Minibinder variants against the Tir chaperone family protein CesT

The target was the Tir chaperone family protein CesT from Alphaproteobacteria.

Target sequence: MTNDNTRFADYVTRCCEVLGLPVGPVTGDSYMFQVADRWIELKANAGGDLVSFAAMVYMAPADVPVRPDLVCGFNVRYLFDGGFSLLHDRETDRLYLCRPHQLEALDPRAIRDELIDFAERAANVGTWYIRSSEENSENTGGGSSSFSTGNLVGS

Starting minibinder sequence: GERPGDLFFKLANTLMELAKEADPEASEEFPLLGVAAYEASFKNKLTEEAKEALKKVEKALKKVEKKKGLRKIVRKARRLFKRIRR

Structure prediction before any mutation:
């Protein structure tokens, strides 16, 4: 008996109505759809009172390791400024932006704008990750006392 | 490197493109199939559930393959089918 699923399923149904999307079966604690050409997952906690938004920000090529220092640095900075976290799914080498919400605090009438804003944040985080990972690939040419700007970033 | 999960991700996006372009008559089917392909993309192997989803996608593509304006998208989806089945 999953009494907590009822609130999540109702919320998902309302989101789909507002977004103009058909509703598939809501089984378990996760539901996925596309908003503004971006995949977003809604994920309930076990208690059913939190719903997290999750969106992929980066998909690593098979031979490019994800940088844990950048992930940890993001989380240290933004957990206390907005509740955002950056998650690495090692099975698929994808990075996701995640933010929990109290389900009762979400306004279904505003959900489209909130999901679009979240998707745009995810795009910005992806751009930030790519730029940050490229900065650490710099070449420096020169001696110690004659240090000049090296070839730090290509595009 | 084309992992099955990456190919299913591209298929999911292609099905959502079809949903936008074929919207009036086939709108419900393609978004749901896109979600199923996206769910399959979380695994880097061709599972039995993914094979069943592919059969449903193939049936849906046949319904729209001759419609004007959709041929390019349908061909993209069929190329992804070939890559997934390899």
């Amino acid at each position: 008996m999953t009494n907590d699923n009822t609130r999540f399923a109702d919320y998902v149904t309302r989101c789909c109505e507002v977004l103009g999307l058909p509703v598939g079966p809501v089984t378990g604690d996760s539901y996925m759809f596309q908003v503004a050409d971006r995949w977003i997952e809604l994920k309930a906690n076990a208690g059913g009172d939190l719903v997290s938004f999750a969106a992929m920000v980066y998909m690593a090529p098979a031979d490019v390791p994800v940088r844990p220092d950048l992930v940890c640095g993001f989380n240290v900075r933004y957990l206390f400024d907005g509740g955002f976290s950056l998650l690495h799914d090692r099975e698929t080498d994808r990075l996701y932006l995640c933010r929990p919400h109290q389900l009762e605090a979400l306004d279904p009438r505003a959900i489209r704008d909130e999901l679009i804003d979240f998707a745009e944040r995810a795009a910005n985080v992806g751009t930030w990750y790519i730029r940050s990972s490229e900065e650490n690939s710099e070449n420096t040419g020169g001696g110690s006392s004659s240090f000049s700007t090296g070839n730090l970033v290509g595009s | 490197g084309e992992r099955p999960g990456d190919l299913f991700f591209k298929l999911a996006n292609t099905l959502m493109e079809l949903a936008k372009e074929a919207d009036p008559e086939a709108s419900e089917e393609f978004p749901l199939l896109g979600v199923a392909a996206y769910e399959a993309s979380f695994k880097n192997k061709l599972t039995e559930e993914a094979k069943e989803a592919l059969k449903k996608v193939e049936k849906a593509l046949k319904k729209v393959e001759k419609k004007k304006g959709l041929r390019k998208i349908v061909r993209k989806a069929r190329r992804l089918f070939k890559r997934i089945r390899r």

All structures and effects on binding were computed predictions, not measurements.

The first candidate changed the binder's loop arginine 3 to lysine and helix 1 phenylalanine 9 to histidine. Arg3 had contacted target Ala60, Ala62 and Asp93, while Phe9 lay against target Trp39, Met56 and Met59. The pair was predicted to impair binding, so the starting design remained the current lead. Lys3 kept only the hydrogen bond to the Ala60 backbone, and His9 touched only Met56. Losing the Asp93 salt bridge, the hydrophobic packing or both may have been responsible.

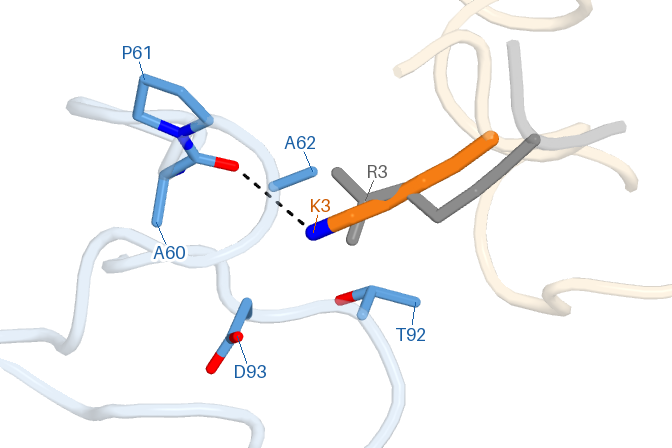
Arginine 3 to lysine, with the old side chain gray, the new one orange and target residues, including Ala60, Ala62 and Asp93, blue. Throughout, dashed lines are the polar contacts of just the one model drawn; the text follows the consensus of the predictions, so the two can differ.

In helix 2, the next candidate changed glutamate 28 to lysine and proline 31 to glutamine. Glu28 had grazed target Pro22, and Pro31 rested on it. These edits were expected to help and were carried forward. Both new residues lay against Pro22. Closer contact from lysine or a steadier helix without proline could have explained the gain.

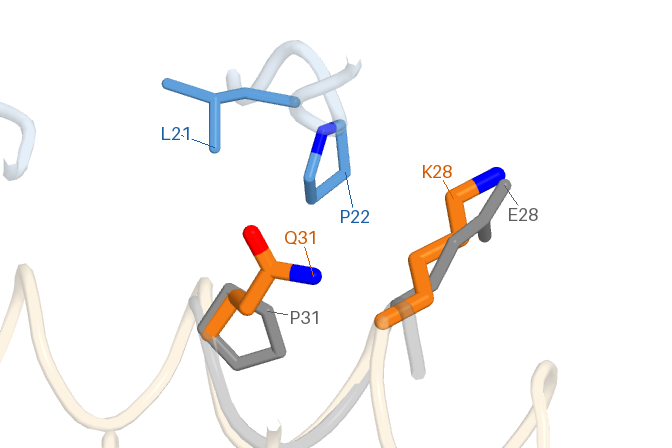
Proline 31 to glutamine and glutamate 28 to lysine, beside target Leu21 and Pro22.

Aspartate 6 to glutamate in helix 1 came with leucine 32 to tryptophan in helix 2. The old residues had touched target Met59 and Pro22, respectively. Predicted binding was about the same, and neither edit was kept. Glu6 stayed on Met59, while Trp32 extended along the target loop to Val23 and Gly24, so covering more surface brought no evident benefit.

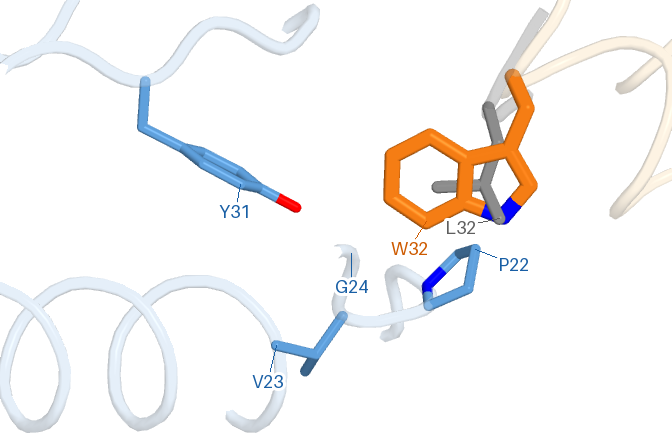
Leucine 32 to tryptophan, with target Pro22, Val23 and Gly24.

Glutamine 31 to tyrosine altered a single binder contact with target Pro22. This candidate was expected to be a stronger binder and became the current lead. The ring reached target Leu21 as well as Pro22, and that nonpolar contact probably outweighed a lost hydrogen bond between binder Asn13 and target Gln34.

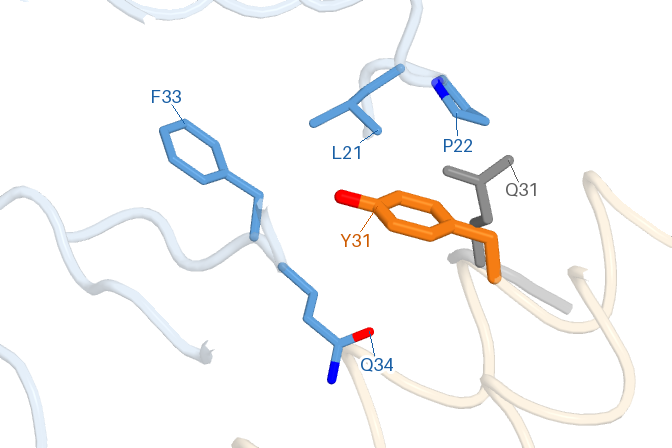
Glutamine 31 to tyrosine, near target Leu21, Pro22 and Gln34.

Another candidate combined glutamate 39 to tyrosine in helix 2 with asparagine 44 to tyrosine in the following loop. Glu39 had rested on target Met32, and Asn44 had hydrogen-bonded to the backbone of target Glu91. The edits were expected to hurt greatly and were dropped. The binder could not be placed reliably on the target, leaving no contacts to explain the result.

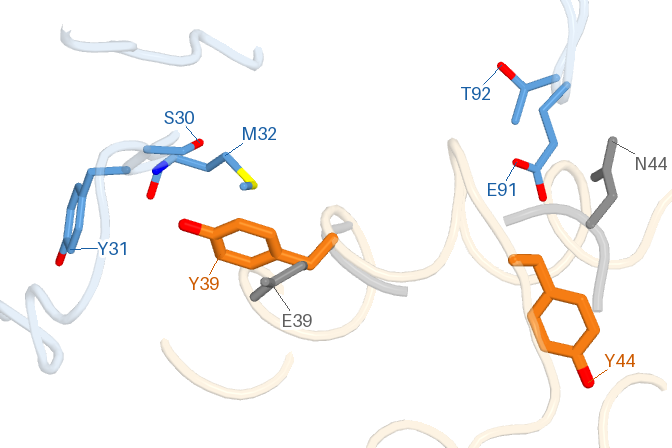
Glutamate 39 to tyrosine and asparagine 44 to tyrosine, overlaid on the earlier design's pose near target Met32 and Glu91.

Glutamate 39 to lysine was tried alone at the contact with target Met32. Little change in binding was predicted, and the current lead stood. Lys39 also leaned on Met32, suggesting that the sign of the charge mattered little here.

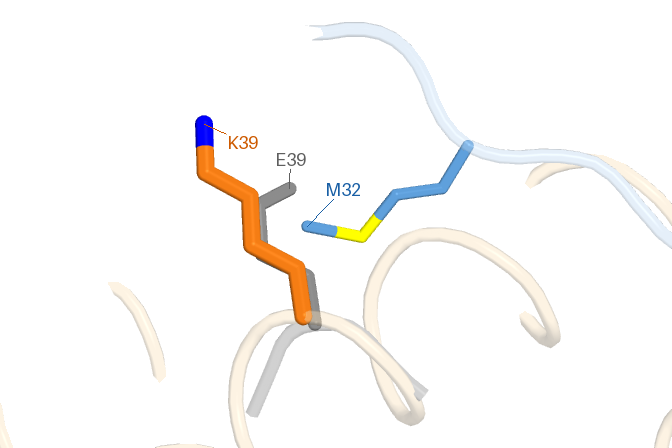
Glutamate 39 to lysine, beside target Met32.

The binder edit tyrosine 31 to leucine replaced the ring lying on target Leu21 and Pro22. A weaker binder was expected, so tyrosine stayed. Leu31 reached only Pro22, and binder Lys28 and Leu32 lost their hold on that proline. The smaller side chain apparently supported this patch less well.

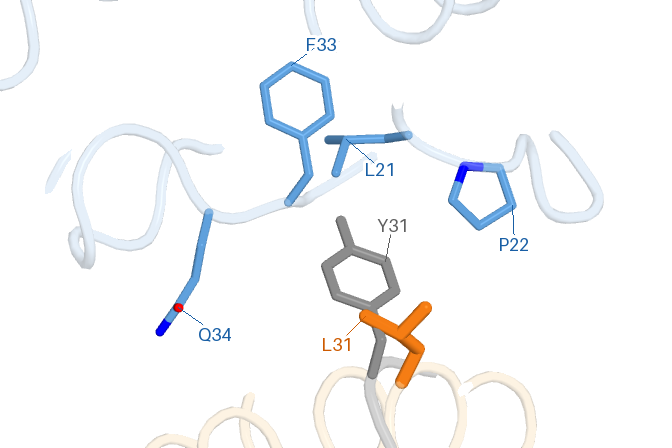
Binder tyrosine 31 to leucine, with target Leu21 and Pro22.

Next, tyrosine 31 to phenylalanine accompanied tyrosine 38 to isoleucine in binder helix 2. The first tyrosine had covered target Leu21 and Pro22, the second target Met32 and Trp39. The combination was predicted to impair binding severely and was set aside. Both replacements kept those partners, but binder Phe9 left Trp39, and binder Lys43 and Asn44 lost their bonds to target Glu91. Either the missing hydroxyl at 31 or the smaller, branched residue at 38 might have shifted the fit.

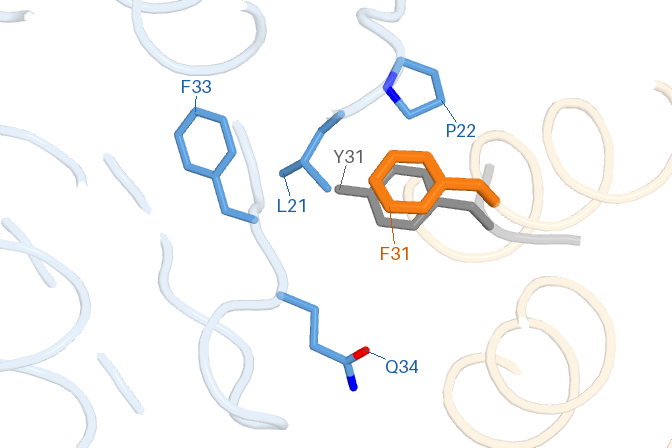
Binder tyrosine 31 to phenylalanine, with target Leu21 and Pro22.

Methionine 16 to glutamine in helix 1 was paired with glycine 34 to alanine in helix 2. Met16 had lain against target Gln34 and Trp39, while binder Gly34 only brushed Trp39. The pair was expected to hurt and was not retained. Ala34 now met Trp39, whereas Gln16 left that ring and hydrogen-bonded to Gln34. The polar bond may have been a poor trade for methionine's hydrophobic contact.

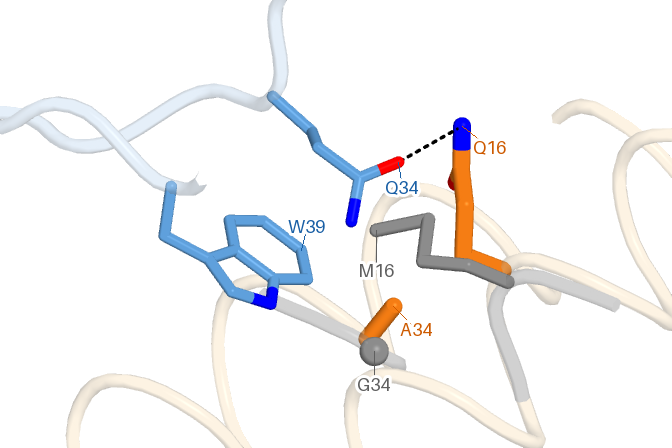
Methionine 16 to glutamine and glycine 34 to alanine, beside target Gln34 and Trp39.

A further candidate changed tyrosine 31 to glutamine and valine 35 to glutamine in binder helix 2. The tyrosine had touched target Leu21 and Pro22, and the valine target Trp39. This was predicted to improve binding, and the candidate became the current lead. Gln31 gave up Leu21, but Gln35 nestled against target Tyr31, Met32 and Trp39, hydrogen-bonding to that tyrosine and the Met32 backbone. Since glutamine at 31 had earlier fared worse than tyrosine, the gain probably came from Gln35, whose longer, polar side chain could engage the target strand.

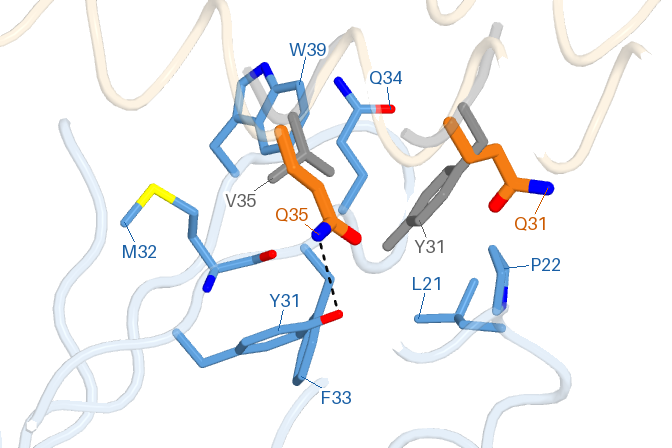
Binder valine 35 to glutamine and tyrosine 31 to glutamine, with target Pro22, Tyr31, Met32 and Trp39.

Glutamate 39 to lysine was repeated in this background, where Glu39 still touched target Met32. The edit was expected to be roughly neutral and was not adopted. Lysine again preserved the contact, plausibly through its nonpolar stem.

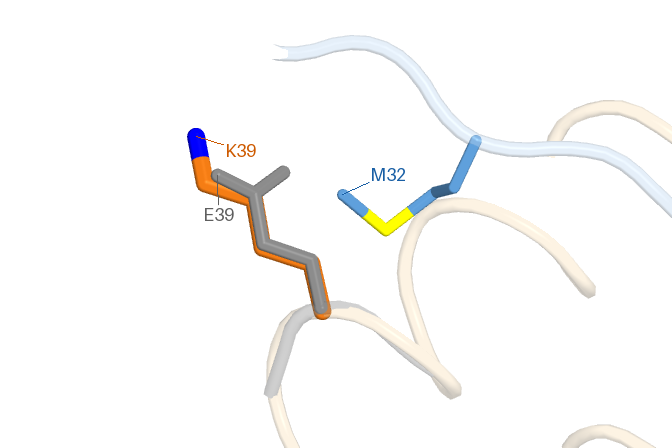
Glutamate 39 to lysine, next to target Met32.

Near the binder's amino terminus, arginine 3 to tryptophan came with aspartate 6 to phenylalanine. Arg3 had engaged target Ala60, Ala62 and Asp93, and Asp6 had touched target Met59. The candidate was expected to be a much weaker binder and was discarded. Phe6 remained on Met59, but Trp3 found no stable partner. Losing arginine's salt bridge and hydrogen bond was a likely cause, though Phe6 could have contributed.

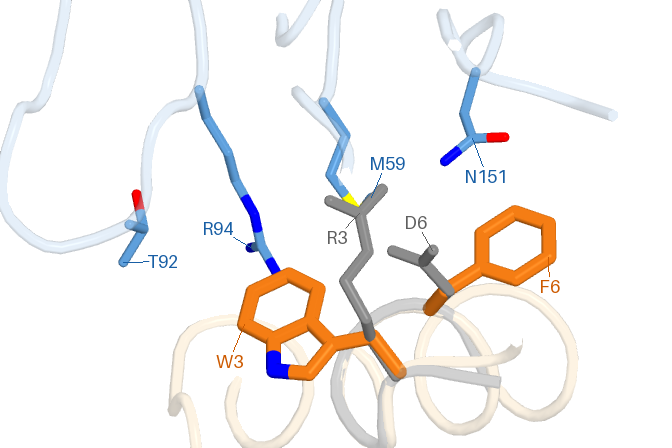
Arginine 3 to tryptophan and aspartate 6 to phenylalanine, with the old binder overlaid on the new pose near target Met59, Thr92 and Arg94.

Lysine 28 to glutamate was combined with glutamine 35 to glutamate. Lys28 had rested on target Pro22, and Gln35 on target Tyr31, Met32 and Trp39. Binding was predicted to be greatly impaired, and the current lead held. Glu28 still touched Pro22, but Glu35 kept only Trp39. A carboxylate cannot donate hydrogen bonds as an amide does, which may explain the lost bonds, although the charge reversal at 28 could also have mattered.

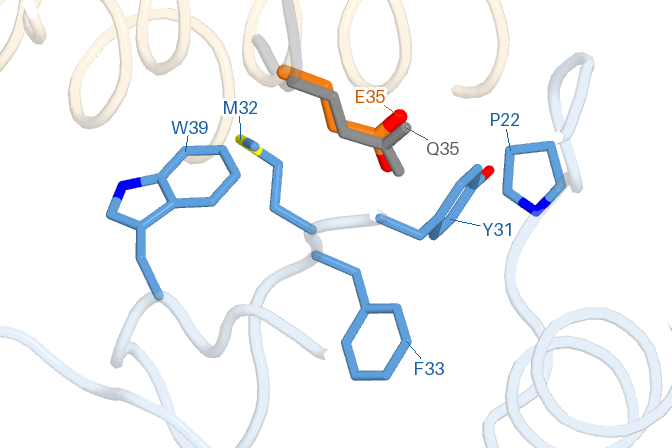
Glutamine 35 to glutamate, with target Tyr31, Met32 and Trp39.

In the loop after helix 2, the edits were lysine 43 to arginine and asparagine 44 to arginine. Lys43 had formed a salt bridge with target Glu91, and Asn44 had bonded to its backbone. Together they were expected to hurt, and neither was kept. Arg44 lay against Glu91 and hydrogen-bonded to the target backbone at Arg90 and Glu91, but Arg43 made no lasting contact. The additions apparently did not offset the missing salt bridge.

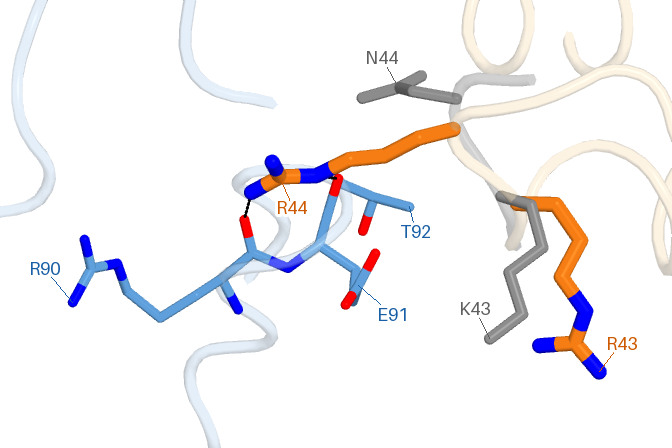
Asparagine 44 to arginine and lysine 43 to arginine, near target Arg90, Glu91 and Thr92.

Glycine 5 to asparagine in helix 1 was tried with glutamate 39 to leucine. The Gly5 backbone had hydrogen-bonded to target Arg94, and Glu39 had touched target Met32. A far weaker binder was expected, so both edits were dropped. Those contacts survived, though binder Gln35 lost its packing against Met32. That small difference did not readily explain so large an effect.

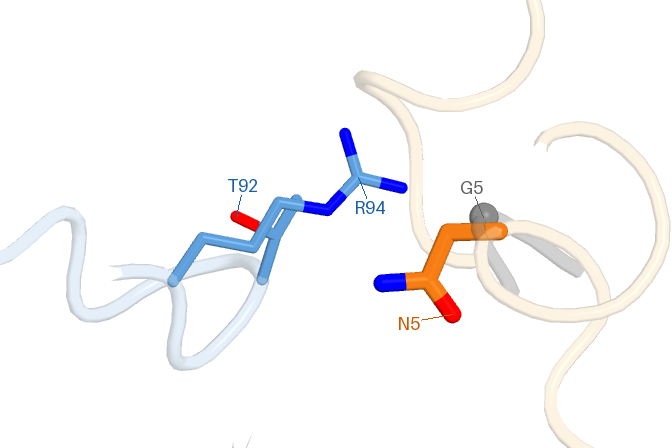
Glycine 5 to asparagine, beside target Thr92 and Arg94.

Glutamine 31 to tyrosine was then paired with tyrosine 38 to tryptophan. Gln31 had contacted target Pro22, and Tyr38 target Met32 and Trp39. The edits were predicted to impair binding sharply and were rejected. Binder Tyr31 added target Leu21 and a hydrogen bond to the target Gln34 backbone, and Trp38 added target Met56, yet binder Gln35 no longer packed against Met32. The larger rings may have crowded Gln35. Trp38 was the likelier cause, but tyrosine at 31 had been favored only alongside Val35.

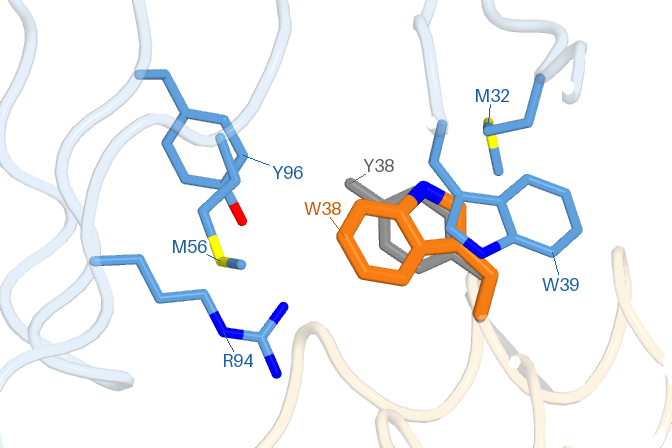
Tyrosine 38 to tryptophan, with target Met32, Trp39 and Met56.

Glutamate 39 to aspartate and phenylalanine 42 to arginine altered two helix 2 residues that lay on target Met32. Binding was expected to stay about level, and the current lead was retained. Both replacements kept Met32, and Arg42 added a salt bridge to target Glu41, which perhaps only compensated for the lost aromatic ring.

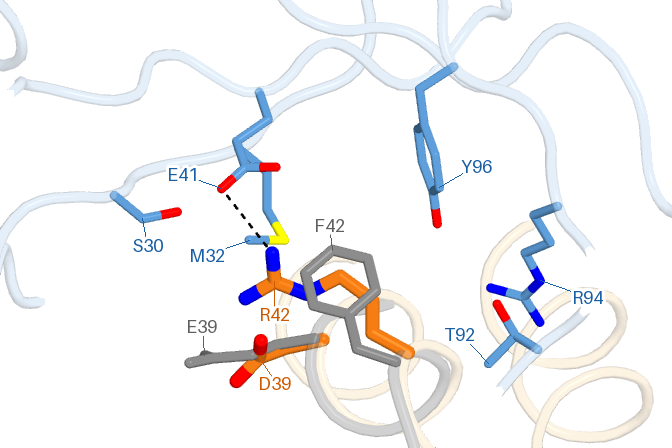
Phenylalanine 42 to arginine and glutamate 39 to aspartate, near target Met32 and Glu41.

The best design overall carried glutamate 28 to lysine, proline 31 to glutamine and valine 35 to glutamine. It was expected to be a much stronger binder than the start, and its interface was predicted with confidence.

Final sequence: GERPGDLFFKLANTLMELAKEADPEASKEFQLLGQAAYEASFKNKLTEEAKEALKKVEKALKKVEKKKGLRKIVRKARRLFKRIRR

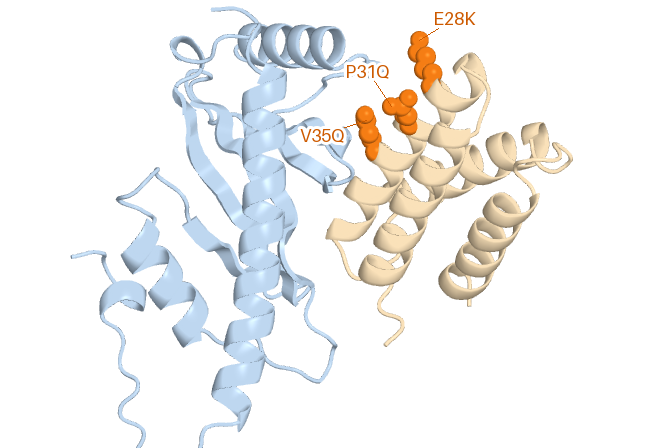
The whole final complex, with the target pale blue, the binder pale orange and side chains that differ from the start as orange spheres.

Overall, the predictions favored a binder that covered target Met32, Trp39, Met56 and Met59 with nonpolar or aromatic side chains at Phe9, Met16 and Tyr38, and placed a neutral amide at 35 to hydrogen-bond with target Tyr31 and the Met32 backbone. They also favored keeping binder Arg3 against target Asp93, and binder Lys43 and Asn44 against target Glu91. Beside target Pro22, the best combination used Lys28 and Gln31, although tyrosine at 31 beat glutamine and leucine when 35 was valine. Binder position 39 tolerated either charge.

The predictions disfavored candidates with polar replacements at 9 or 16, acids at 28 and 35, isoleucine or tryptophan at 38, leucine or tyrosine at 39, or replacements for Arg3, Gly5, Lys43 or Asn44. Those warnings all came from paired edits, so each position's share remained uncertain.